Editing a minibinder against a bacterial acyl carrier protein

The target was a bacterial acyl carrier protein, one of the small proteins that ferry acyl chains between biosynthetic enzymes. Its binding site was mostly helical and mixed hydrophobic side chains with acidic and other polar ones.

Target sequence: MTVLNETTIRSALRAFIMESFLFGNTEQAFDDSDSFMENGIVDSTGILELISFIEEQYNIQIDDEELIPENLDSINNLVSFIARKTAKMG

Starting minibinder, 94 residues: VWYLIRILVKIRHLLKKPYSLEAKAAIERDIAELDDFFAEFPVYGEREEKRIGKKRHPSKRERKILREIRLTYLLERYLKRLKVRFREWILRSN

Modelled complex:
């Protein structure tokens, strides 16, 4: 349904993380490849909130077998996962 | 930690569905699995925190262990909130 490009997805995710978990602190810069939990960018309950945000924002439900760090534990992983998940729906 | 996240998300997905005896039973099974885990986890967590807490300069591996313990306790608190939502879900449907 919705055509999503990776730049738009990436920007939305970074904005949500900055506002929800880093409170706009630009000195806490992180790379798109950085692990959320290993680098302390997002804690375990924060991952649960991020999952909820993604499910609502992109109108998807993340399946049990998809709940793995290879899909969800970095910006790059999330962008790739969301693109794949939404492409199957379109 | 991802093991626990997966079960918590399964409960959240079930809570979005209309009440049914099947969904209630599935949520109860998932909660019981988490309750069993959290009943045993404090023994491990307290032992590791004591062992590592005696060190002035814990290793990178030891810091990761302490982080995983903290992240696990945060999920236990989340489960307590999710149990409240489960009780409300039952009451709304009855």
């Amino acid at each position: 349904m919705t055509v999503l490009n990776e730049t738009t997805i990436r920007s939305a995710l970074r904005a949500f993380i900055m506002e929800s978990f880093l409170f706009g602190n630009t000195e806490q810069a992180f790379d798109d490849s950085d692990s959320f939990m290993e680098n302390g960018i997002v804690d375990s309950t924060g991952i649960l909130e991020l999952i909820s945000f993604i499910e609502e924002q992109y109108n998807i439900q993340i399946d049990d077998e998809e709940l793995i760090p290879e899909n969800l534990d970095s910006i790059n992983n999330l962008v790739s996962f969301i693109a794949r998940k939404t492409a199957k729906m379109g | 930690v991802w093991y626990l996240i997966r079960i918590l998300v399964k409960i959240r997905h079930l809570l979005k569905k209309p009440y049914s005896l099947e969904a209630k039973a599935a949520i109860e099974r998932d909660i019981a699995e988490l309750d069993d885990f959290f009943a045993e986890f404090p023994v491990y967590g307290e032992r590791e925190e004591k062992r590592i807490g005696k060190k002035r300069h814990p290793s990178k591996r030891e810091r990761k262990i302490l982080r995983e313990i903290r992240l696990t306790y945060l999920l236990e608190r989340y489960l307590k909130r999710l149990k409240v939502r489960f009780r409300e879900w039952i009451l709304r449907s009855n």

The binder met the site with helices 1 and 3. Each variant was made from the best design so far, called the parent, and compared with it. All structures and binding effects here were computed, and only experiments could confirm them.

1. The edit p.Leu8Ile, in binder helix 1, was predicted to improve binding. Both leucine and isoleucine rested against target Leu48, so the contacts did not explain the gain. Moving the side-chain branch closer to the backbone may have given a better fit. This variant became the parent.

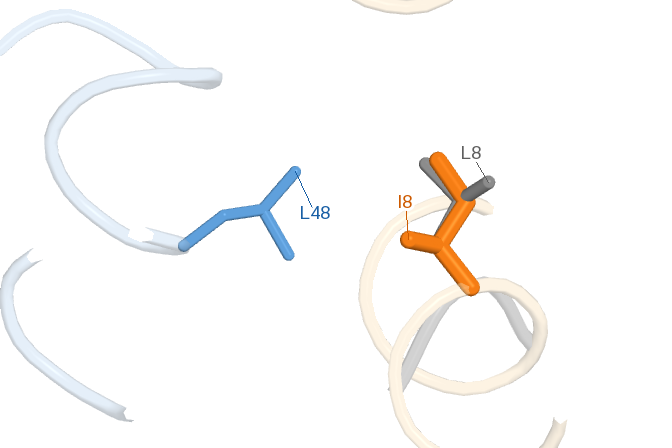
The p.Leu8Ile edit beside target Leu48, with the old side chain in gray, the new one in orange and the target in blue. Only one of the repeated predictions is pictured each time, with dashes for its possible hydrogen bonds; only those that persist from model to model count as bonds in the text.

2. Further along helix 1, p.Lys16Phe was predicted to be strongly deleterious. The lysine had formed a salt bridge with target Glu55, whereas the variant could not be placed on the target with confidence. Trading a charge partner for a bulky nonpolar ring was a plausible cause. Lys16 stayed in the binder.

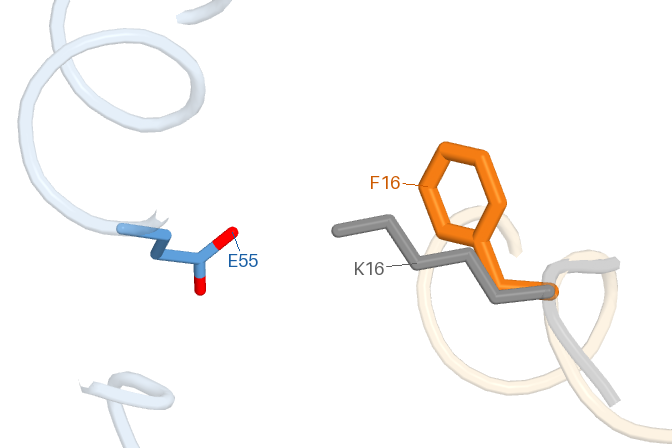
The p.Lys16Phe edit with target Glu55.

3. In helix 3, p.Lys64Arg was predicted to be neutral. The lysine only grazed target Glu38, while arginine formed a salt bridge with it. Exposed charge pairs compete with water, which may be why the new one brought no clear benefit. The parent was unchanged.

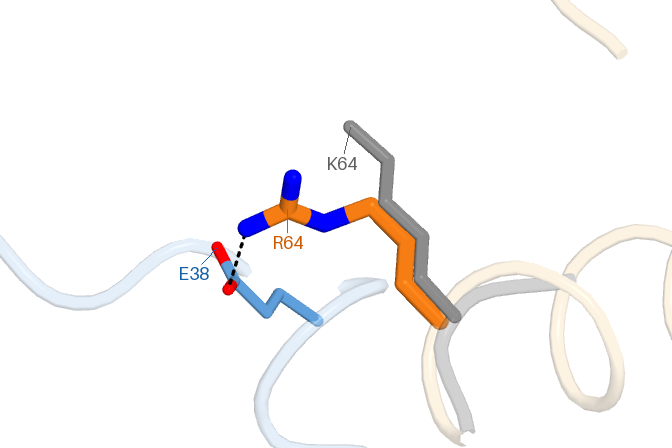
The p.Lys64Arg edit with target Glu38.

4. The helix 1 edit p.Ile5Glu was expected to hurt binding severely. Isoleucine had lain against target Ile47, and with glutamate no reliable bound arrangement emerged. A carboxylate would probably have to shed water against this hydrophobic surface and gain little in return. The edit was dropped.

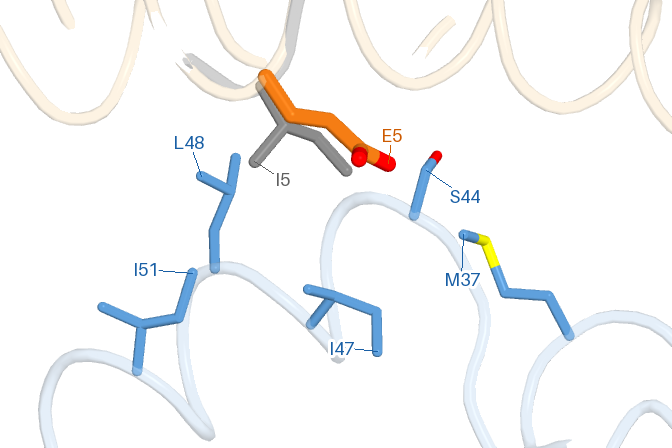
The p.Ile5Glu variant laid onto the parent's pose, with target Met37, Ser44, Ile47, Leu48 and Ile51.

5. At the start of helix 1, p.Trp2Phe was predicted to impair binding. Tryptophan had nestled among target Met37, Ile47, Leu67, Ile68, Pro69, Leu72 and Asp73. Phenylalanine no longer reached Leu67 or Asp73, suggesting that the smaller ring covered this broad, mostly nonpolar patch less well. The binder kept Trp2.

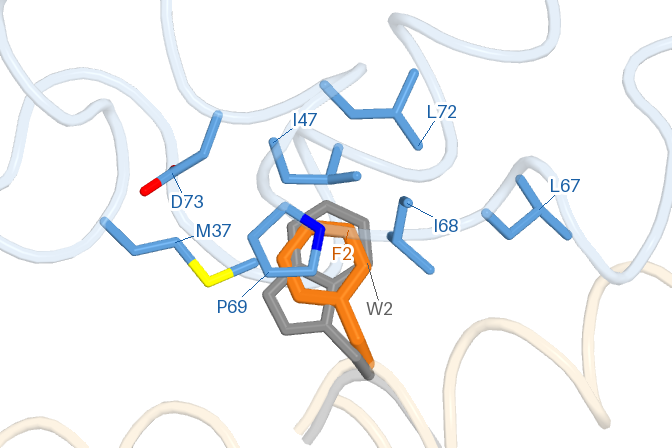
The p.Trp2Phe edit among target Met37, Ile47, Leu67, Ile68, Pro69, Leu72 and Asp73.

6. The edit p.Ile5Leu, in helix 1, was predicted to be harmful. Leucine preserved the contact with target Ile47 and added one with Leu48, so lost contact was not the explanation. Taken with the glutamate variant, this suggested that isoleucine's shape mattered as well as its hydrophobicity. Binder Ile5 was retained.

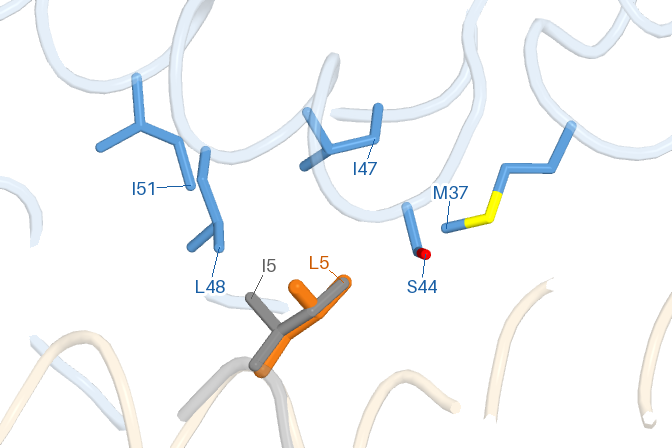
The p.Ile5Leu edit with target Met37, Ser44, Ile47, Leu48 and Ile51.

7. In helix 3, p.Leu71Tyr was predicted to be beneficial. The parent's leucine touched target Met37, Asp43 and Ser44, and its backbone was hydrogen bonded to Ser44. Tyrosine kept all of this and added a hydrogen bond to the backbone of target Met37. The gain probably came from a ring that could maintain the packing while bringing a hydroxyl to a polar partner. The edit was carried forward.

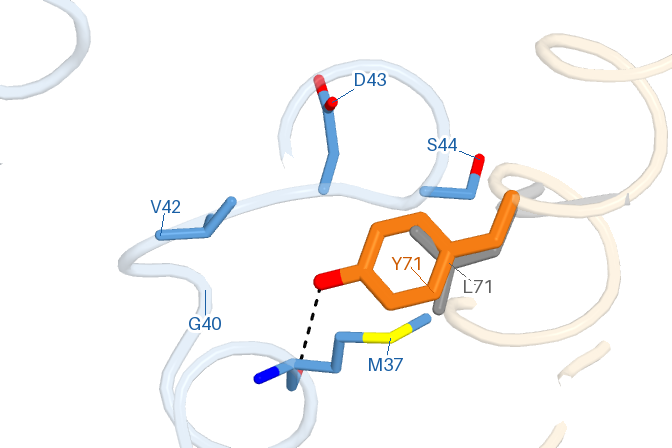
The p.Leu71Tyr edit with target Met37, Gly40, Val42, Asp43 and Ser44.

8. A turn further along helix 3, p.Leu74Asp was predicted to be harmless. Leucine had leaned on target Asp43, and aspartate put a second negative charge close to it. The contacts did not explain why this was tolerated, although solvent may have screened the repulsion. With no clear gain, the edit was left out.

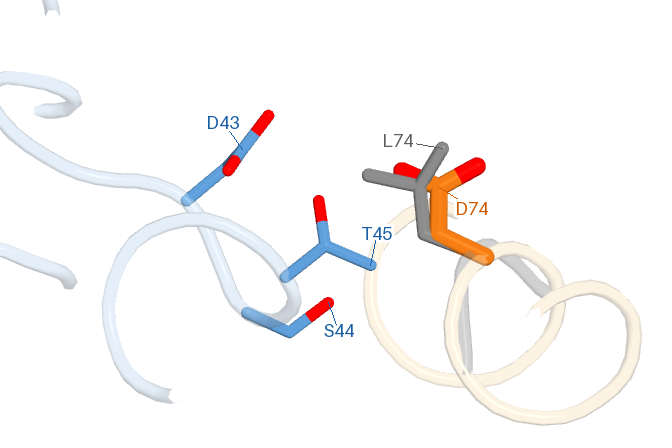
The p.Leu74Asp edit with target Asp43, Ser44 and Thr45.

9. The helix 1 edit p.Lys10Gln was expected neither to help nor to hurt. Lysine had sat against target Asp64 without forming a salt bridge, and glutamine only brushed it. This contact apparently contributed little, perhaps because binder Arg6 already supplied that aspartate's charge partner. The parent stood.

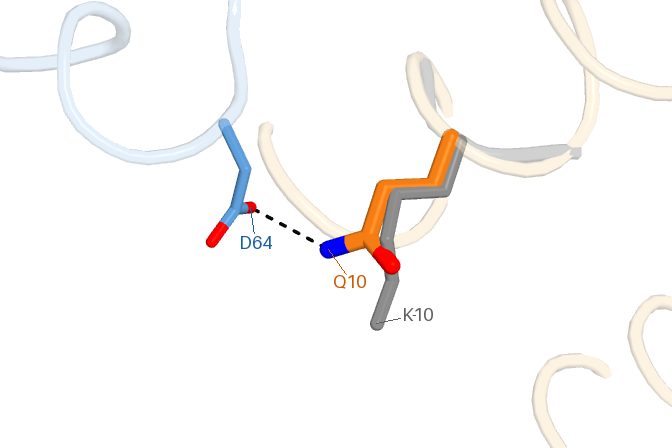
The p.Lys10Gln edit with target Asp64.

10. Near the end of helix 3, p.Ser93Gly was predicted to be neutral. Neither residue made lasting contact with the target, and glycine's flexibility probably mattered little so close to the C terminus. The edit was not kept.

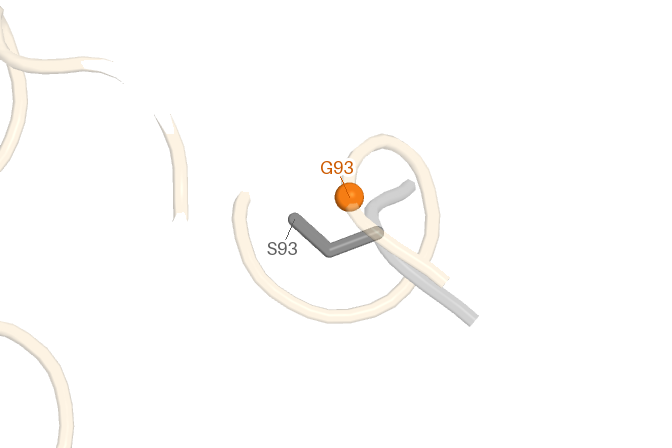
The p.Ser93Gly edit, with no target residue near enough to be drawn.

11. Back in helix 1, p.His13Trp was predicted to impair binding. Histidine had hydrogen bonded to target Glu55 and lain against Gln61. Tryptophan still bonded to Glu55, but touched target Ile62 and Asp63 in place of Gln61. The hydrogen bond alone therefore seemed insufficient, and the larger ring may have fitted this polar spot less well. Binder His13 stayed.

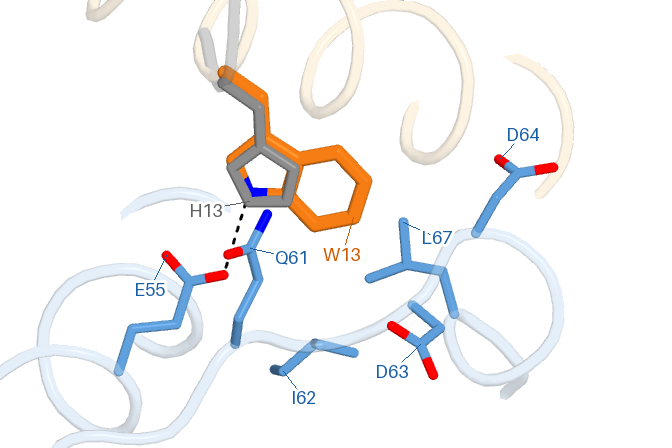
The p.His13Trp edit with target Glu55, Gln61, Ile62, Asp63, Asp64 and Leu67.

12. The edit p.Val9Ile, in the middle of helix 1, was predicted to be harmless. Valine touched target Leu67, while isoleucine also reached Leu48 and Ile51, and binder Ile5 gained contact with target Leu48. There seemed to be room for an extra carbon, but the added packing brought no clear advantage. The parent kept Val9.

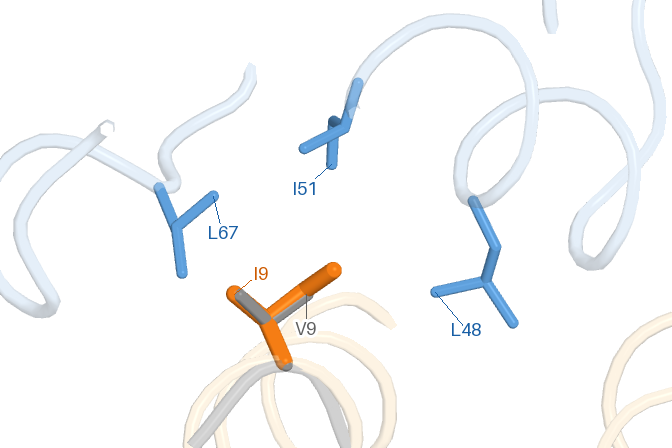
The p.Val9Ile edit with target Leu48, Ile51 and Leu67.

13. Made together in helix 2, p.Lys24Leu, p.Val43Ala and p.Lys54Gly were predicted to be helpful. None of these binder positions engaged the target consistently before or after, so the contacts offered no explanation. An indirect effect on the binder's fold was possible, but no single edit could be credited. All three passed into the new parent.

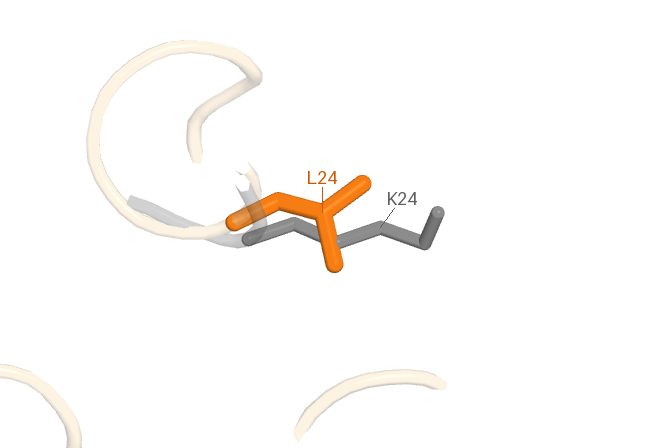
The p.Lys24Leu edit, with no target residue near enough to be drawn.

14. In helix 1, p.His13Phe was expected to hurt. Phenylalanine stayed against target Gln61 but could not make histidine's hydrogen bond to Glu55. Elsewhere, binder Leu75 lost contact with target Leu48. Since tryptophan had kept the bond and lost Gln61, histidine's advantage may have been a compact polar ring able to serve both partners. The variant was set aside.

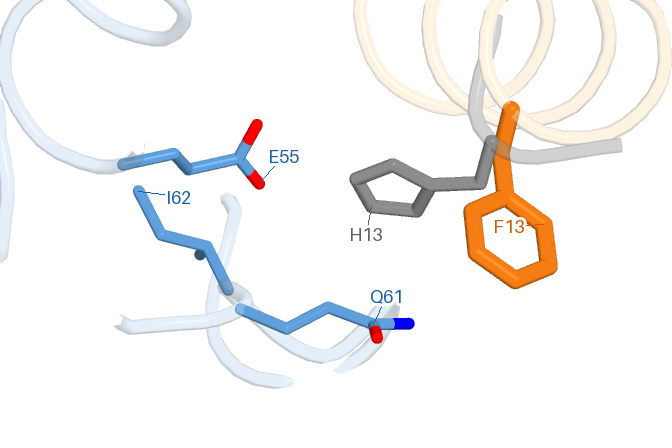
The p.His13Phe edit with target Glu55, Gln61 and Ile62.

15. The helix 1 edit p.Val9Leu was predicted to be very harmful. Like isoleucine, leucine added target Leu48 and Ile51 to valine's contact with Leu67, and here binder Ile5 gained target Met37 and Ser44. However, binder Trp2 lost target Leu67, binder Arg6 lost its hydrogen bond to the backbone of target Asp64, and binder Lys16 lost its salt bridge to target Glu55. Leucine branches further from the backbone than valine or isoleucine, and may have nudged the whole helix out of position. The edit was discarded.

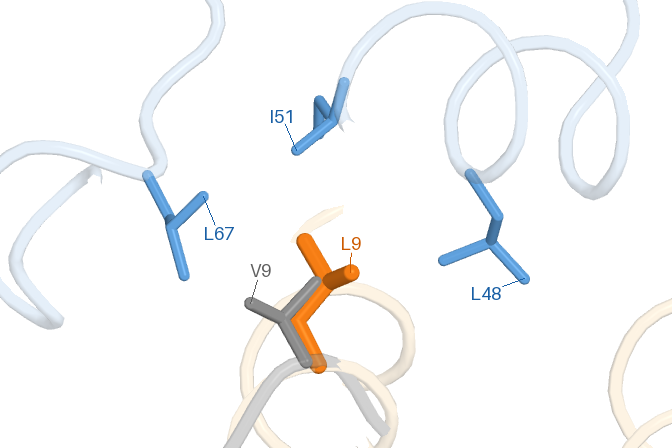
The p.Val9Leu edit with target Leu48, Ile51 and Leu67.

16. Combining p.Val9Ala and p.Lys10Glu in helix 1 with p.Arg70Gly in helix 3 was predicted to impair binding greatly. Where valine had rested on target Leu67, alanine only skimmed Leu48 and Leu67. Glutamate replaced lysine's contact with target Asp64 by a close pairing of like charges, and glycine gave up arginine's faint contact with target Asp43. Binder Ile5 gained target Met37 and Ser44, but binder Arg6 lost its salt bridge to target Asp64, and binder His13 and Leu75 parted from target Gln61 and Leu48, respectively. Poorer packing, repulsion and a more flexible helix could each have contributed, and their effects could not be separated. None of these edits was kept.

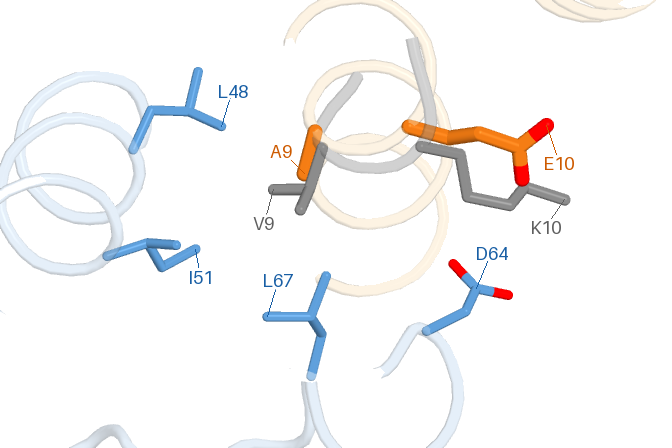
The p.Val9Ala and p.Lys10Glu edits with target Leu48, Ile51, Asp64 and Leu67.

The best design overall was variant 13, carrying p.Leu8Ile, p.Lys24Leu, p.Val43Ala, p.Lys54Gly and p.Leu71Tyr. It was predicted to bind far better than the starting design, and its interface was modelled with confidence.

Final sequence: VWYLIRIIVKIRHLLKKPYSLEALAAIERDIAELDDFFAEFPAYGEREEKRIGGKRHPSKRERKILREIRYTYLLERYLKRLKVRFREWILRSN

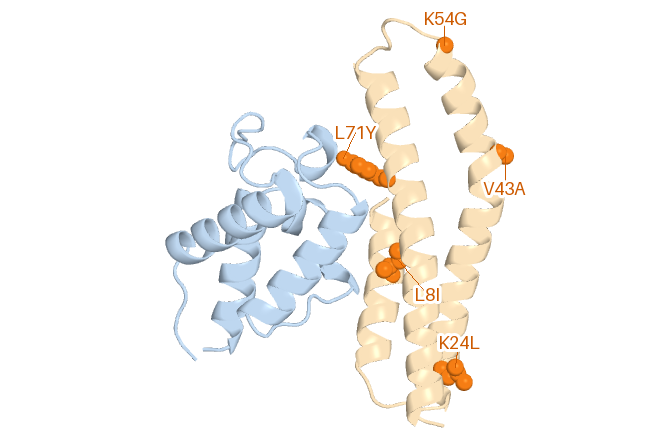
The whole final complex, with the target in pale blue, the binder in pale orange and side chains that differ from the start as orange spheres.

For this target, the predictions favored a closely fitted hydrophobic face on binder helix 1. That meant a large aromatic, Trp2, on the patch around target Met37, Ile47 and Leu67, followed by the beta-branched Ile5, Ile8 and Val9 against target Ile47, Leu48 and Leu67, respectively. Beside that face, they favored a compact hydrogen-bonding His13 and a positive Lys16 on the binder, both facing target Glu55. Binder Arg6 paired with target Asp64 in the best design, though it was never edited. On helix 3, they preferred Tyr71, which could both pack and hydrogen bond to the backbone of target Met37, while the unedited binder Leu75 and Tyr78 covered target Leu48.

The predictions argued against a smaller ring at binder position 2, glutamate at 5, leucine at 5 or 9, larger aromatics at 13 and phenylalanine at 16. Added contacts alone did not reliably help, and the interface edits that were favored preserved the contacts already in place.